The target was a C2H2-type domain-containing protein from Sulfolobaceae, possibly a single domain of it.

Target sequence: MTNESIKYIAIKMLADKAYVVDAIYSYLVEGERPSVLAYKYGITKHTIRGNIMRFVEKAGGEGRARKLIALVKQSNAKVSPIVYKSDGMYTCLLCNEKLDEGKLEKHITTKHKAELQRAINYIMSKVEGKKKQEEANKKEVVVNA

Starting minibinder sequence: NEKRRQARIFGEILLDYIAEGYPAEEIARLFAVMRKRYPHYADPGLIREIERKLEAAAREEAQ

Predicted complex (target, then binder):
Amino acid sequence: MTNESIKYIAIKMLADKAYVVDAIYSYLVEGERPSVLAYKYGITKHTIRGNIMRFVEKAGGEGRARKLIALVKQSNAKVSPIVYKSDGMYTCLLCNEKLDEGKLEKHITTKHKAELQRAINYIMSKVEGKKKQEEANKKEVVVNA
Amino acid sequence: NEKRRQARIFGEILLDYIAEGYPAEEIARLFAVMRKRYPHYADPGLIREIERKLEAAAREEAQ
């Protein structure tokens, strides 16, 4: 469950779709409306809602999704894209394959499993480190009360 | 030629990633991919700029 939600985030970042991660944070943590996010990122409200719903499903619920996306952003977990857009098509930096946007995630998951695993491990490490920091802060506050 | 153009695009993308604050270790791995795929095709000035900025980024992360 948690691995699937971190994998979702890793795939988005590798596929040059980090804005999806930002949108999910804005919705779940900051309470921003899908209409505002659609305008900001130049995509439809349907697309925004679909991305959020899928992430929430993989996280195992809205509460877990909110906690995870907050940790990802607060830990500054960034993964460099491995694809770039030129002339309406994407090109993979690792293998030079040209791809439509709709094929990016399948390409990453089938052709670049090692890179995906490294991204997952990196995000997991940042999230766990931030989680432990927050747990320690809570214990310190309780003790000092 | 095509390989020279591809090497320049790749290198410019790495400079953008450095400026955006992506992890230096990840960018270094992509830089190694670039160097292996495009031996002798990338402009030496571009290579030196990437090396310099990546070293500075790695140093800042280690503080």
């Amino acid at each position: 469950m948690t691995n699937e939600s971190i994998k979702y985030i890793a795939i988005k970042m590798l596929a040059d779709k980090a804005y999806v991660v930002d949108a999910i944070y804005s919705y779940l943590v900051e309470g921003e409306r899908p209409s505002v996010l659609a305008y900001k990122y130049g995509i439809t409200k349907h697309t925004i809602r679909g991305n959020i719903m899928r992430f929430v499903e993989k996280a195992g619920g809205e509460g877990r999704a909110r906690k995870l996306i907050a940790l990802v952003k607060q830990s500054n977990a960034k993964v460099s894209p491995i694809v770039y857009k030129s002339d309406g098509m994407y090109t993979c930096l690792l293998c030079n394959e040209k791809l439509d946007e709709g094929k990016l995630e399948k390409h990453i998951t089938t052709k670049h499993k090692a890179e995906l695993q490294r991204a997952i491990n990196y995000i997991m490490s940042k999230v766990e480190g931030k989680k432990k920091q927050e747990e320690a802060n809570k214990k310190e506050v309780v003790v000092n009360a | 030629n095509e390989k020279r153009r591809q090497a320049r695009i790749f290198g410019e993308i790495l400079l953008d990633y450095i400026a955006e604050g992506y992890p230096a270790e990840e960018i270094a791995r992509l830089f190694a991919v670039m160097r292996k795929r495009y031996p002798h095709y990338a402009d030496p000035g571009l290579i030196r700029e990437i090396e310099r900025k990546l070293e500075a980024a790695a140093r800042e992360e280690a503080q």

All structures and binding outcomes described here were predicted by computation, and none was measured experimentally.

## Trial 1

The binder change Tyr17→Ser was predicted to destabilize the complex relative to the starting design, which remained the reference. In helix 1, Tyr17 had lain against target Ser80 and Pro81 and hydrogen-bonded to the Pro81 backbone. Serine made a hydrogen bond to Ser80, which apparently did not compensate for the lost interactions.

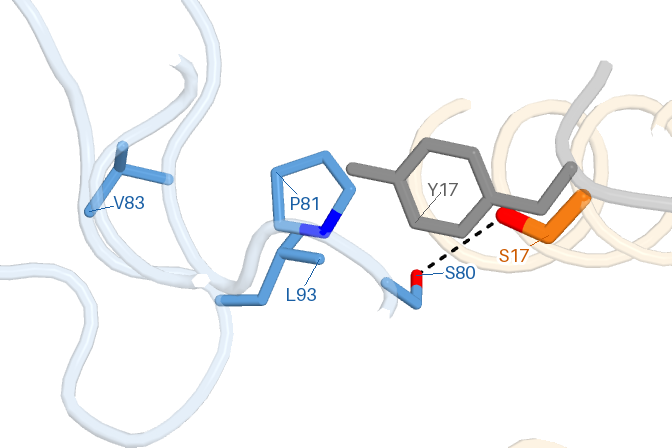
Tyr17→Ser beside target Ser80 and Pro81, with the old side chain gray, the new one orange and target residues blue. Each close-up shows one of several predicted models, with close polar atoms joined by dashes; a bond that most other predictions lack is treated as absent in the text.

## Trial 2

Tyr17→Leu/Arg29→Ile gave a predicted loss of stability. It removed both the tyrosine hydroxyl and the helix 2 arginine that rested against target Arg118. The binder could not be placed reliably, and neither change could be singled out.

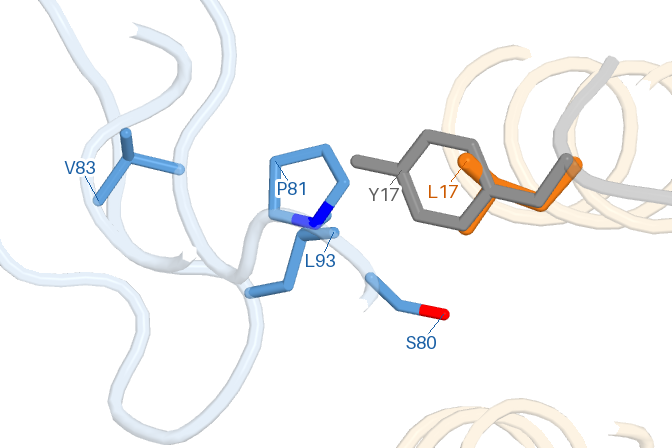
Tyr17→Leu with target Ser80, Pro81, Val83 and Leu93.

## Trial 3

Ile13→Trp was predicted to destabilize the complex strongly. Ile13, in helix 1, had packed against target Tyr84 and Leu93. No dependable binding mode emerged, possibly because the indole was too large for that space.

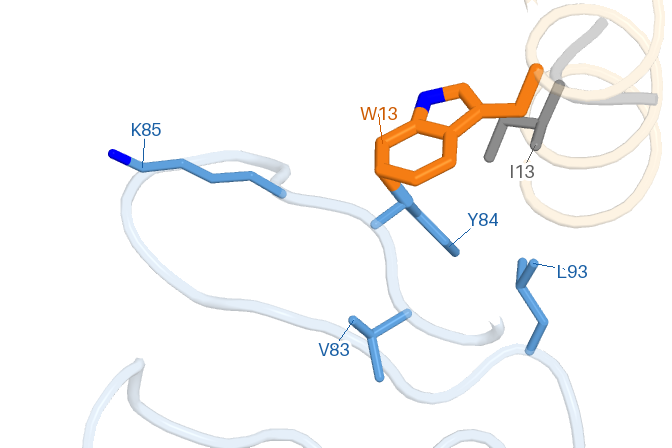
Ile13→Trp near target Tyr84 and Leu93.

## Trial 4

For Tyr22→Glu, the prediction was severe destabilization. This binder loop tyrosine had covered target Lys78, Val79, Ser80 and Pro81. The variant's placement was uncertain, but a carboxylate would plausibly substitute poorly for a broad aromatic surface.

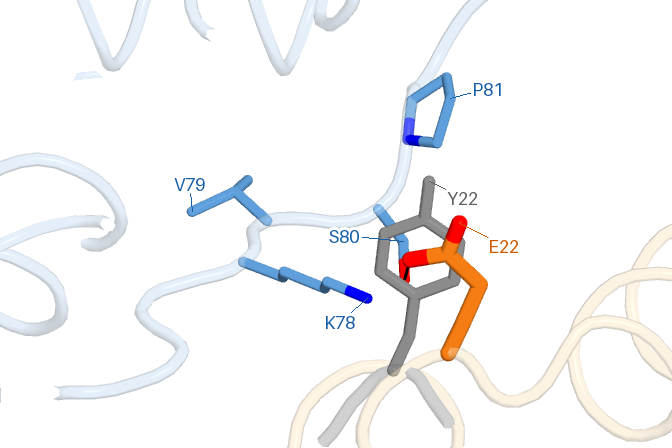
Tyr22→Glu alongside target Lys78 to Pro81.

## Trial 5

Ile13→Phe greatly destabilized the modelled complex and left its arrangement unresolved. Together with the tryptophan result, this suggested that the site against target Tyr84 and Leu93 accommodated a branched aliphatic side chain better than a ring.

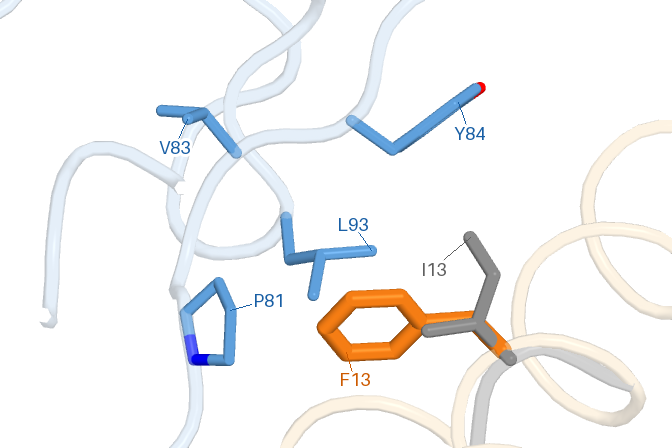
Ile13→Phe, superimposed on the reference pose, with target Tyr84 and Leu93.

## Trial 6

Tyr22→Asp was predicted to be highly destabilizing, and no reliable geometry was obtained. As with glutamate, any attraction to target Lys78 seemed insufficient to replace the ring's packing.

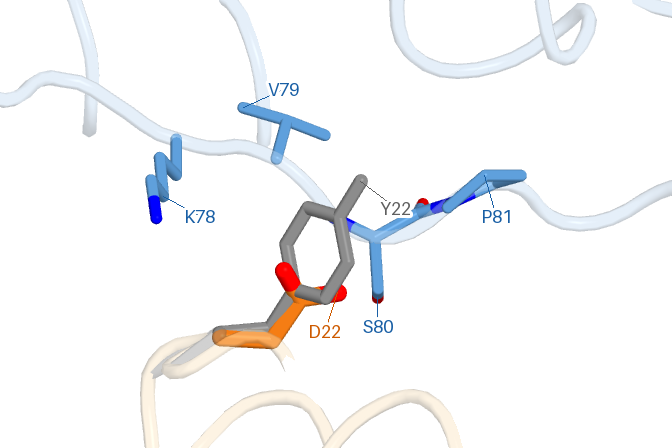
Tyr22→Asp, overlaid on the reference pose, beside target Lys78 to Pro81.

## Trial 7

Gln6→Ser/Phe10→Val/Tyr22→Leu/Arg37→Glu produced a large predicted destabilization. In the reference, binder Gln6 grazed target Asn96, Phe10 lay against target Leu93, and Tyr22 covered the target loop. Binder Arg37, in helix 2, hydrogen-bonded to the backbone of target Leu93 and Leu94. The variant lacked a credible placement, and the loss could not be apportioned.

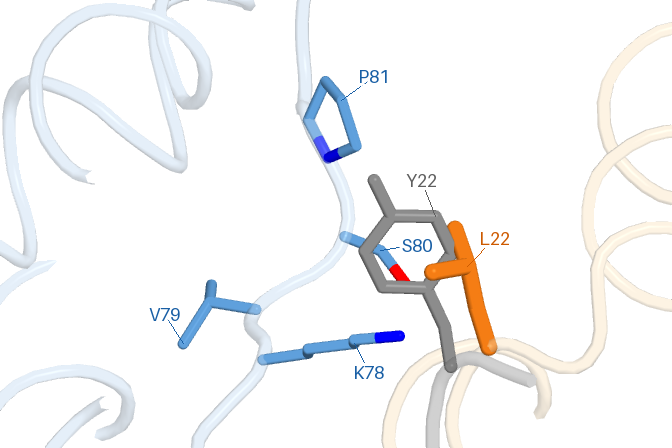
Tyr22→Leu with target Lys78 to Pro81.

## Trial 8

Tyr17→Asn/Glu26→Leu left predicted stability essentially unchanged, and the reference was retained. In helix 2, leucine removed a negative charge near target Glu115 and packed against target Val79 and Tyr122. Asparagine only brushed target Ser80 and Pro81, so a gain at one site may have offset a loss at the other.

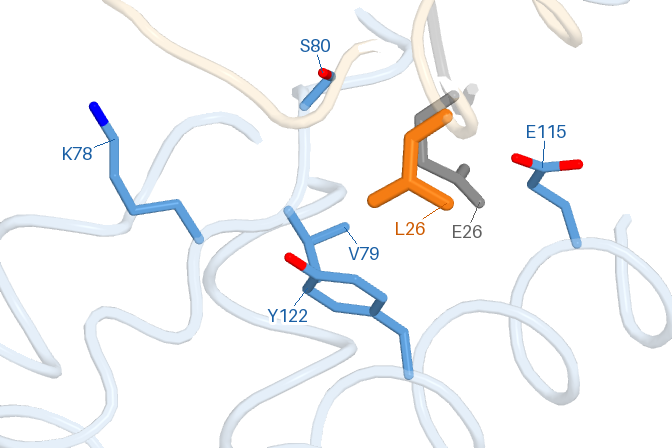
Glu26→Leu among target Val79, Glu115 and Tyr122.

## Trial 9

Arg37→Asp was predicted to destabilize the complex sharply. No trustworthy structure resulted, but an aspartate side chain could not be expected to donate the hydrogen bonds that arginine had offered the backbone of target Leu93 and Leu94.

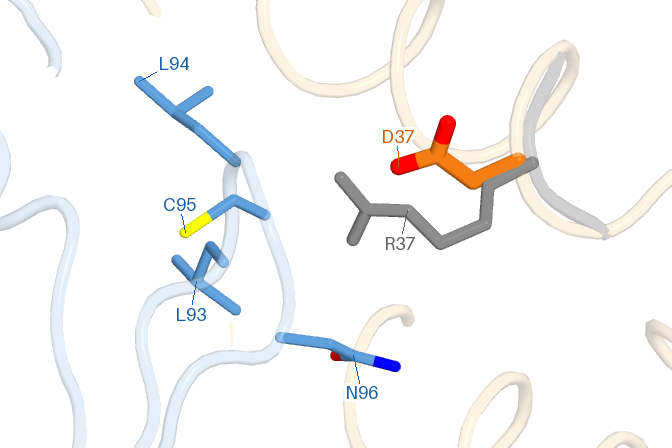
Arg37→Asp, placed on the reference pose, near target Leu93 to Asn96.

## Trial 10

With Ile9→Gly/Tyr17→Trp/Leu30→Ile/Arg37→Glu, the complex was predicted to be far less stable, and its geometry was uncertain. Glycine removed the side chain that had met target Tyr84 and may have weakened helix 1, while glutamate lacked arginine's donor groups. The larger ring near target Pro81 and the change at binder Leu30, which had touched the target only lightly, could also have contributed.

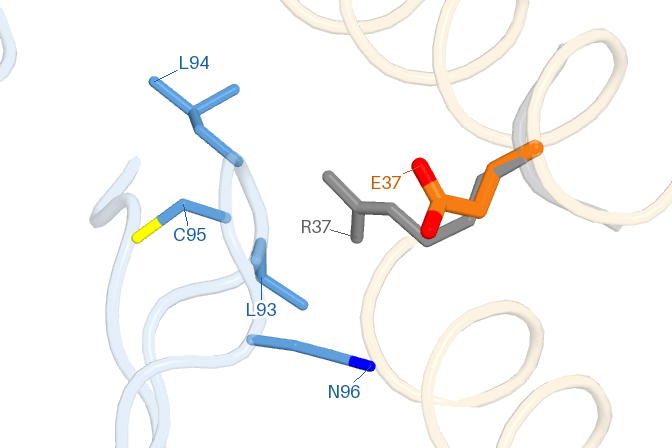
Arg37→Glu, superimposed on the reference pose, with target Leu93 to Asn96.

## Trial 11

Glu26→Arg/Arg37→Val was predicted to stabilize the complex, and the variant became the reference. Where binder Glu26 had faced the like charge of target Glu115, arginine formed a salt bridge and also packed against target Ala119. Binder Val37 made no persistent contact, so the charge reversal probably outweighed the lost backbone hydrogen bonds.

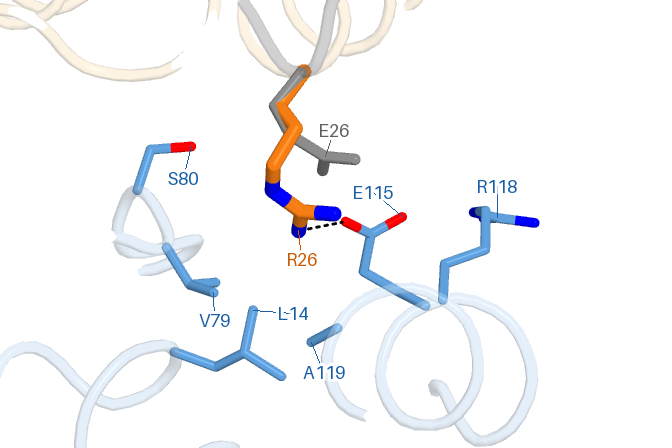
Glu26→Arg with target Glu115, Arg118 and Ala119.

## Trial 12

The reversion Val37→Arg brought a large predicted stabilization and was carried forward. Arginine recovered its hydrogen bonds to the backbone of target Leu93 and Leu94 and lay against target Asn96, while binder Leu30 gained packing with Leu93. The new reference differed from the start only by Glu26→Arg, which isolated that change as favorable.

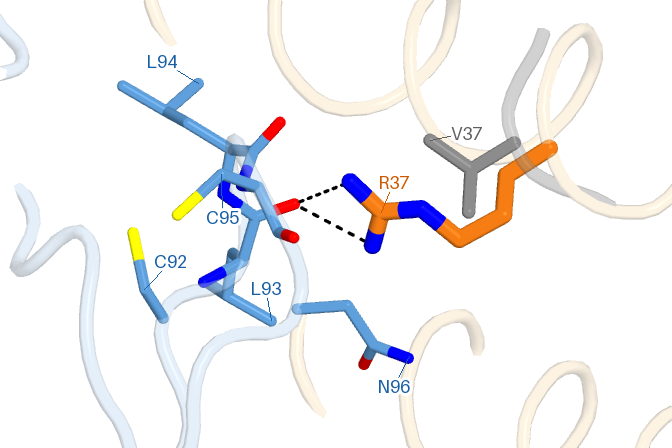
Val37→Arg beside target Leu93, Leu94 and Asn96.

## Trial 13

Phe10→Val/Ile13→Phe/Gly21→Asp/Arg37→Met was predicted to destabilize the complex severely, with no well-defined binding mode. Phenylalanine at binder position 13 had already been unfavorable alone, and methionine lacked arginine's hydrogen-bond donors. The effects of a smaller side chain beside target Leu93, and of replacing the loop glycine near target Lys78, remained unresolved.

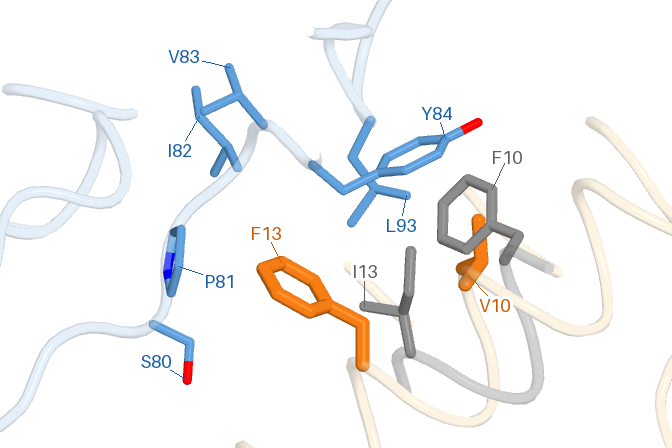
Phe10→Val/Ile13→Phe near target Tyr84 and Leu93.

## Trial 14

Strong destabilization was predicted for Ile13→Val/Arg29→Asp/Arg37→Trp/Tyr38→Leu. Valine kept contact with target Tyr84 but lost Leu93, tryptophan merely grazed target Leu94, and leucine lost the tyrosine's marginal contact with target Asn96. Binder position 29 exchanged a salt bridge to target Glu115 for one to Arg118, and binder Arg5 paired with target Asp87, although binder Arg26 now sat near the like charge of Arg118. The new ion pairs apparently could not make up for the lost packing and backbone hydrogen bonds.

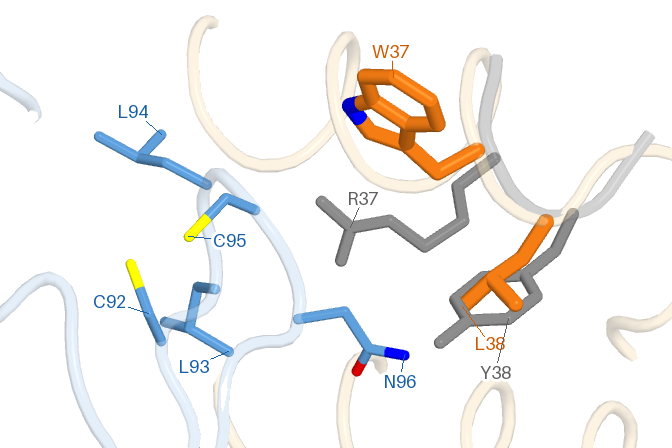
Arg37→Trp/Tyr38→Leu with target Cys92 to Asn96.

## Trial 15

Asp16→Thr/Tyr17→His/Arg26→Gln/Tyr41→Glu stabilized the modelled complex, and all four changes entered the reference. Histidine hydrogen-bonded to target Ser80 and, unlike serine earlier, kept the packing against Pro81. Glutamine traded the salt bridge with target Glu115 for hydrogen bonds to the backbone of target Lys78 and Ser80. Binder Pro23 and Leu30 gained contact with target Lys78 and Leu94, respectively. Binder positions 16 and 41 had no lasting contact before or after, but no single change could be credited.

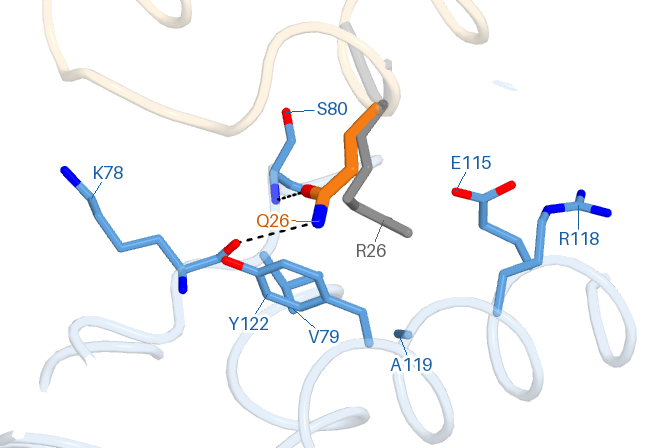
Arg26→Gln among target Lys78, Ser80 and Glu115.

## Trial 16

Gln6→Glu/Phe10→His/His17→Arg/Ile27→Val was predicted to be roughly neutral and was not adopted. Glutamate still skimmed target Asn96, and histidine preserved the packing against target Leu93. Arginine added hydrogen bonds to the backbone of target Pro81 and Val83, whereas valine lost a faint contact with target Ser80. Binder Gln26 and Arg37 also reached target Val79 and Cys95, respectively. The contacts did not explain the absence of a net gain.

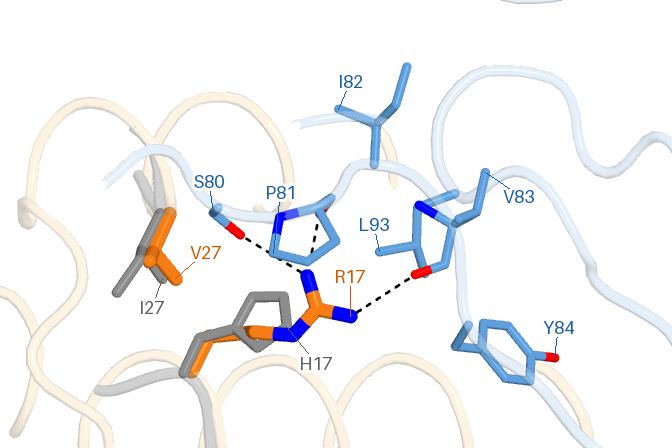
His17→Arg/Ile27→Val near target Ser80, Pro81 and Val83.

## Trial 17

Tyr22→Lys/Arg29→Asn/Leu30→Met/Arg37→Val was predicted to destabilize the complex greatly, and the binder could not be positioned with confidence. Losing the ring over target Lys78 to Pro81 and the hydrogen bonds to target Leu93 and Leu94 was a likely cause. Removing the salt bridge from binder Arg29 to target Glu115 and altering the packing at binder position 30 may have added to the cost.

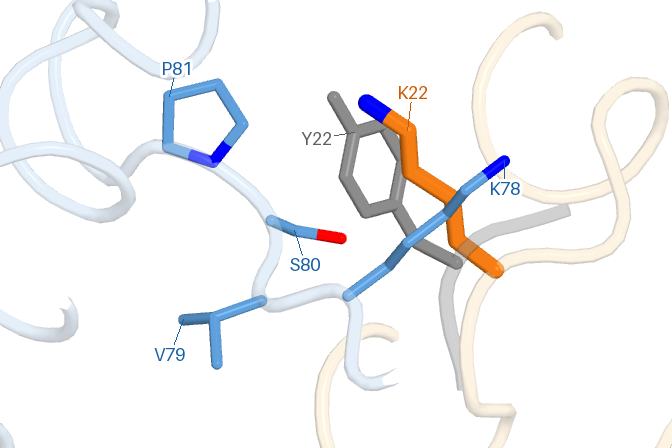
Tyr22→Lys alongside target Lys78 to Pro81.

## Final design and target preferences

The best design came from trial 15. It carried Asp16→Thr/Tyr17→His/Glu26→Gln/Tyr41→Glu relative to the start and was predicted to form a far more stable complex, with a confidently modelled interface.

Final sequence: NEKRRQARIFGEILLTHIAEGYPAEQIARLFAVMRKRYPHEADPGLIREIERKLEAAAREEAQ

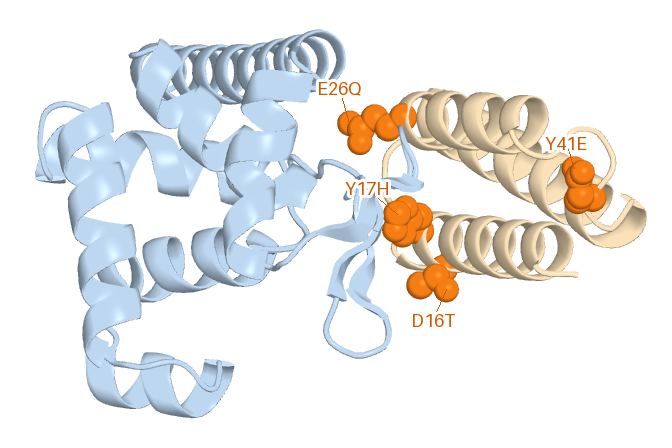
The final complex, with the target pale blue, the binder pale orange and side chains that differ from the start as orange spheres.

The predictions favored a binder that covered target Tyr84, Leu93 and Leu94 with hydrophobic side chains, here Ile9, Phe10, Ile13, Leu30 and Val33. Single changes most strongly supported the aliphatic Ile13, the aromatic Tyr22 over target Lys78 to Pro81, and Arg37 as a donor to the backbone of target Leu93 and Leu94. At binder position 26, they favored arginine over glutamate near target Glu115, while backbone-bonding glutamine served well in combination. Binder position 17 appeared to suit side chains that both hydrogen-bonded to the target loop and packed against its Pro81, as tyrosine, histidine and arginine did.

The predictions argued against aromatic bulk at binder position 13, serine at 17, and acidic residues at 22, 26 or 37. Every variant lacking Tyr22 was predicted to be much less stable, and new salt bridges did not rescue a design that had lost packing and backbone hydrogen bonds.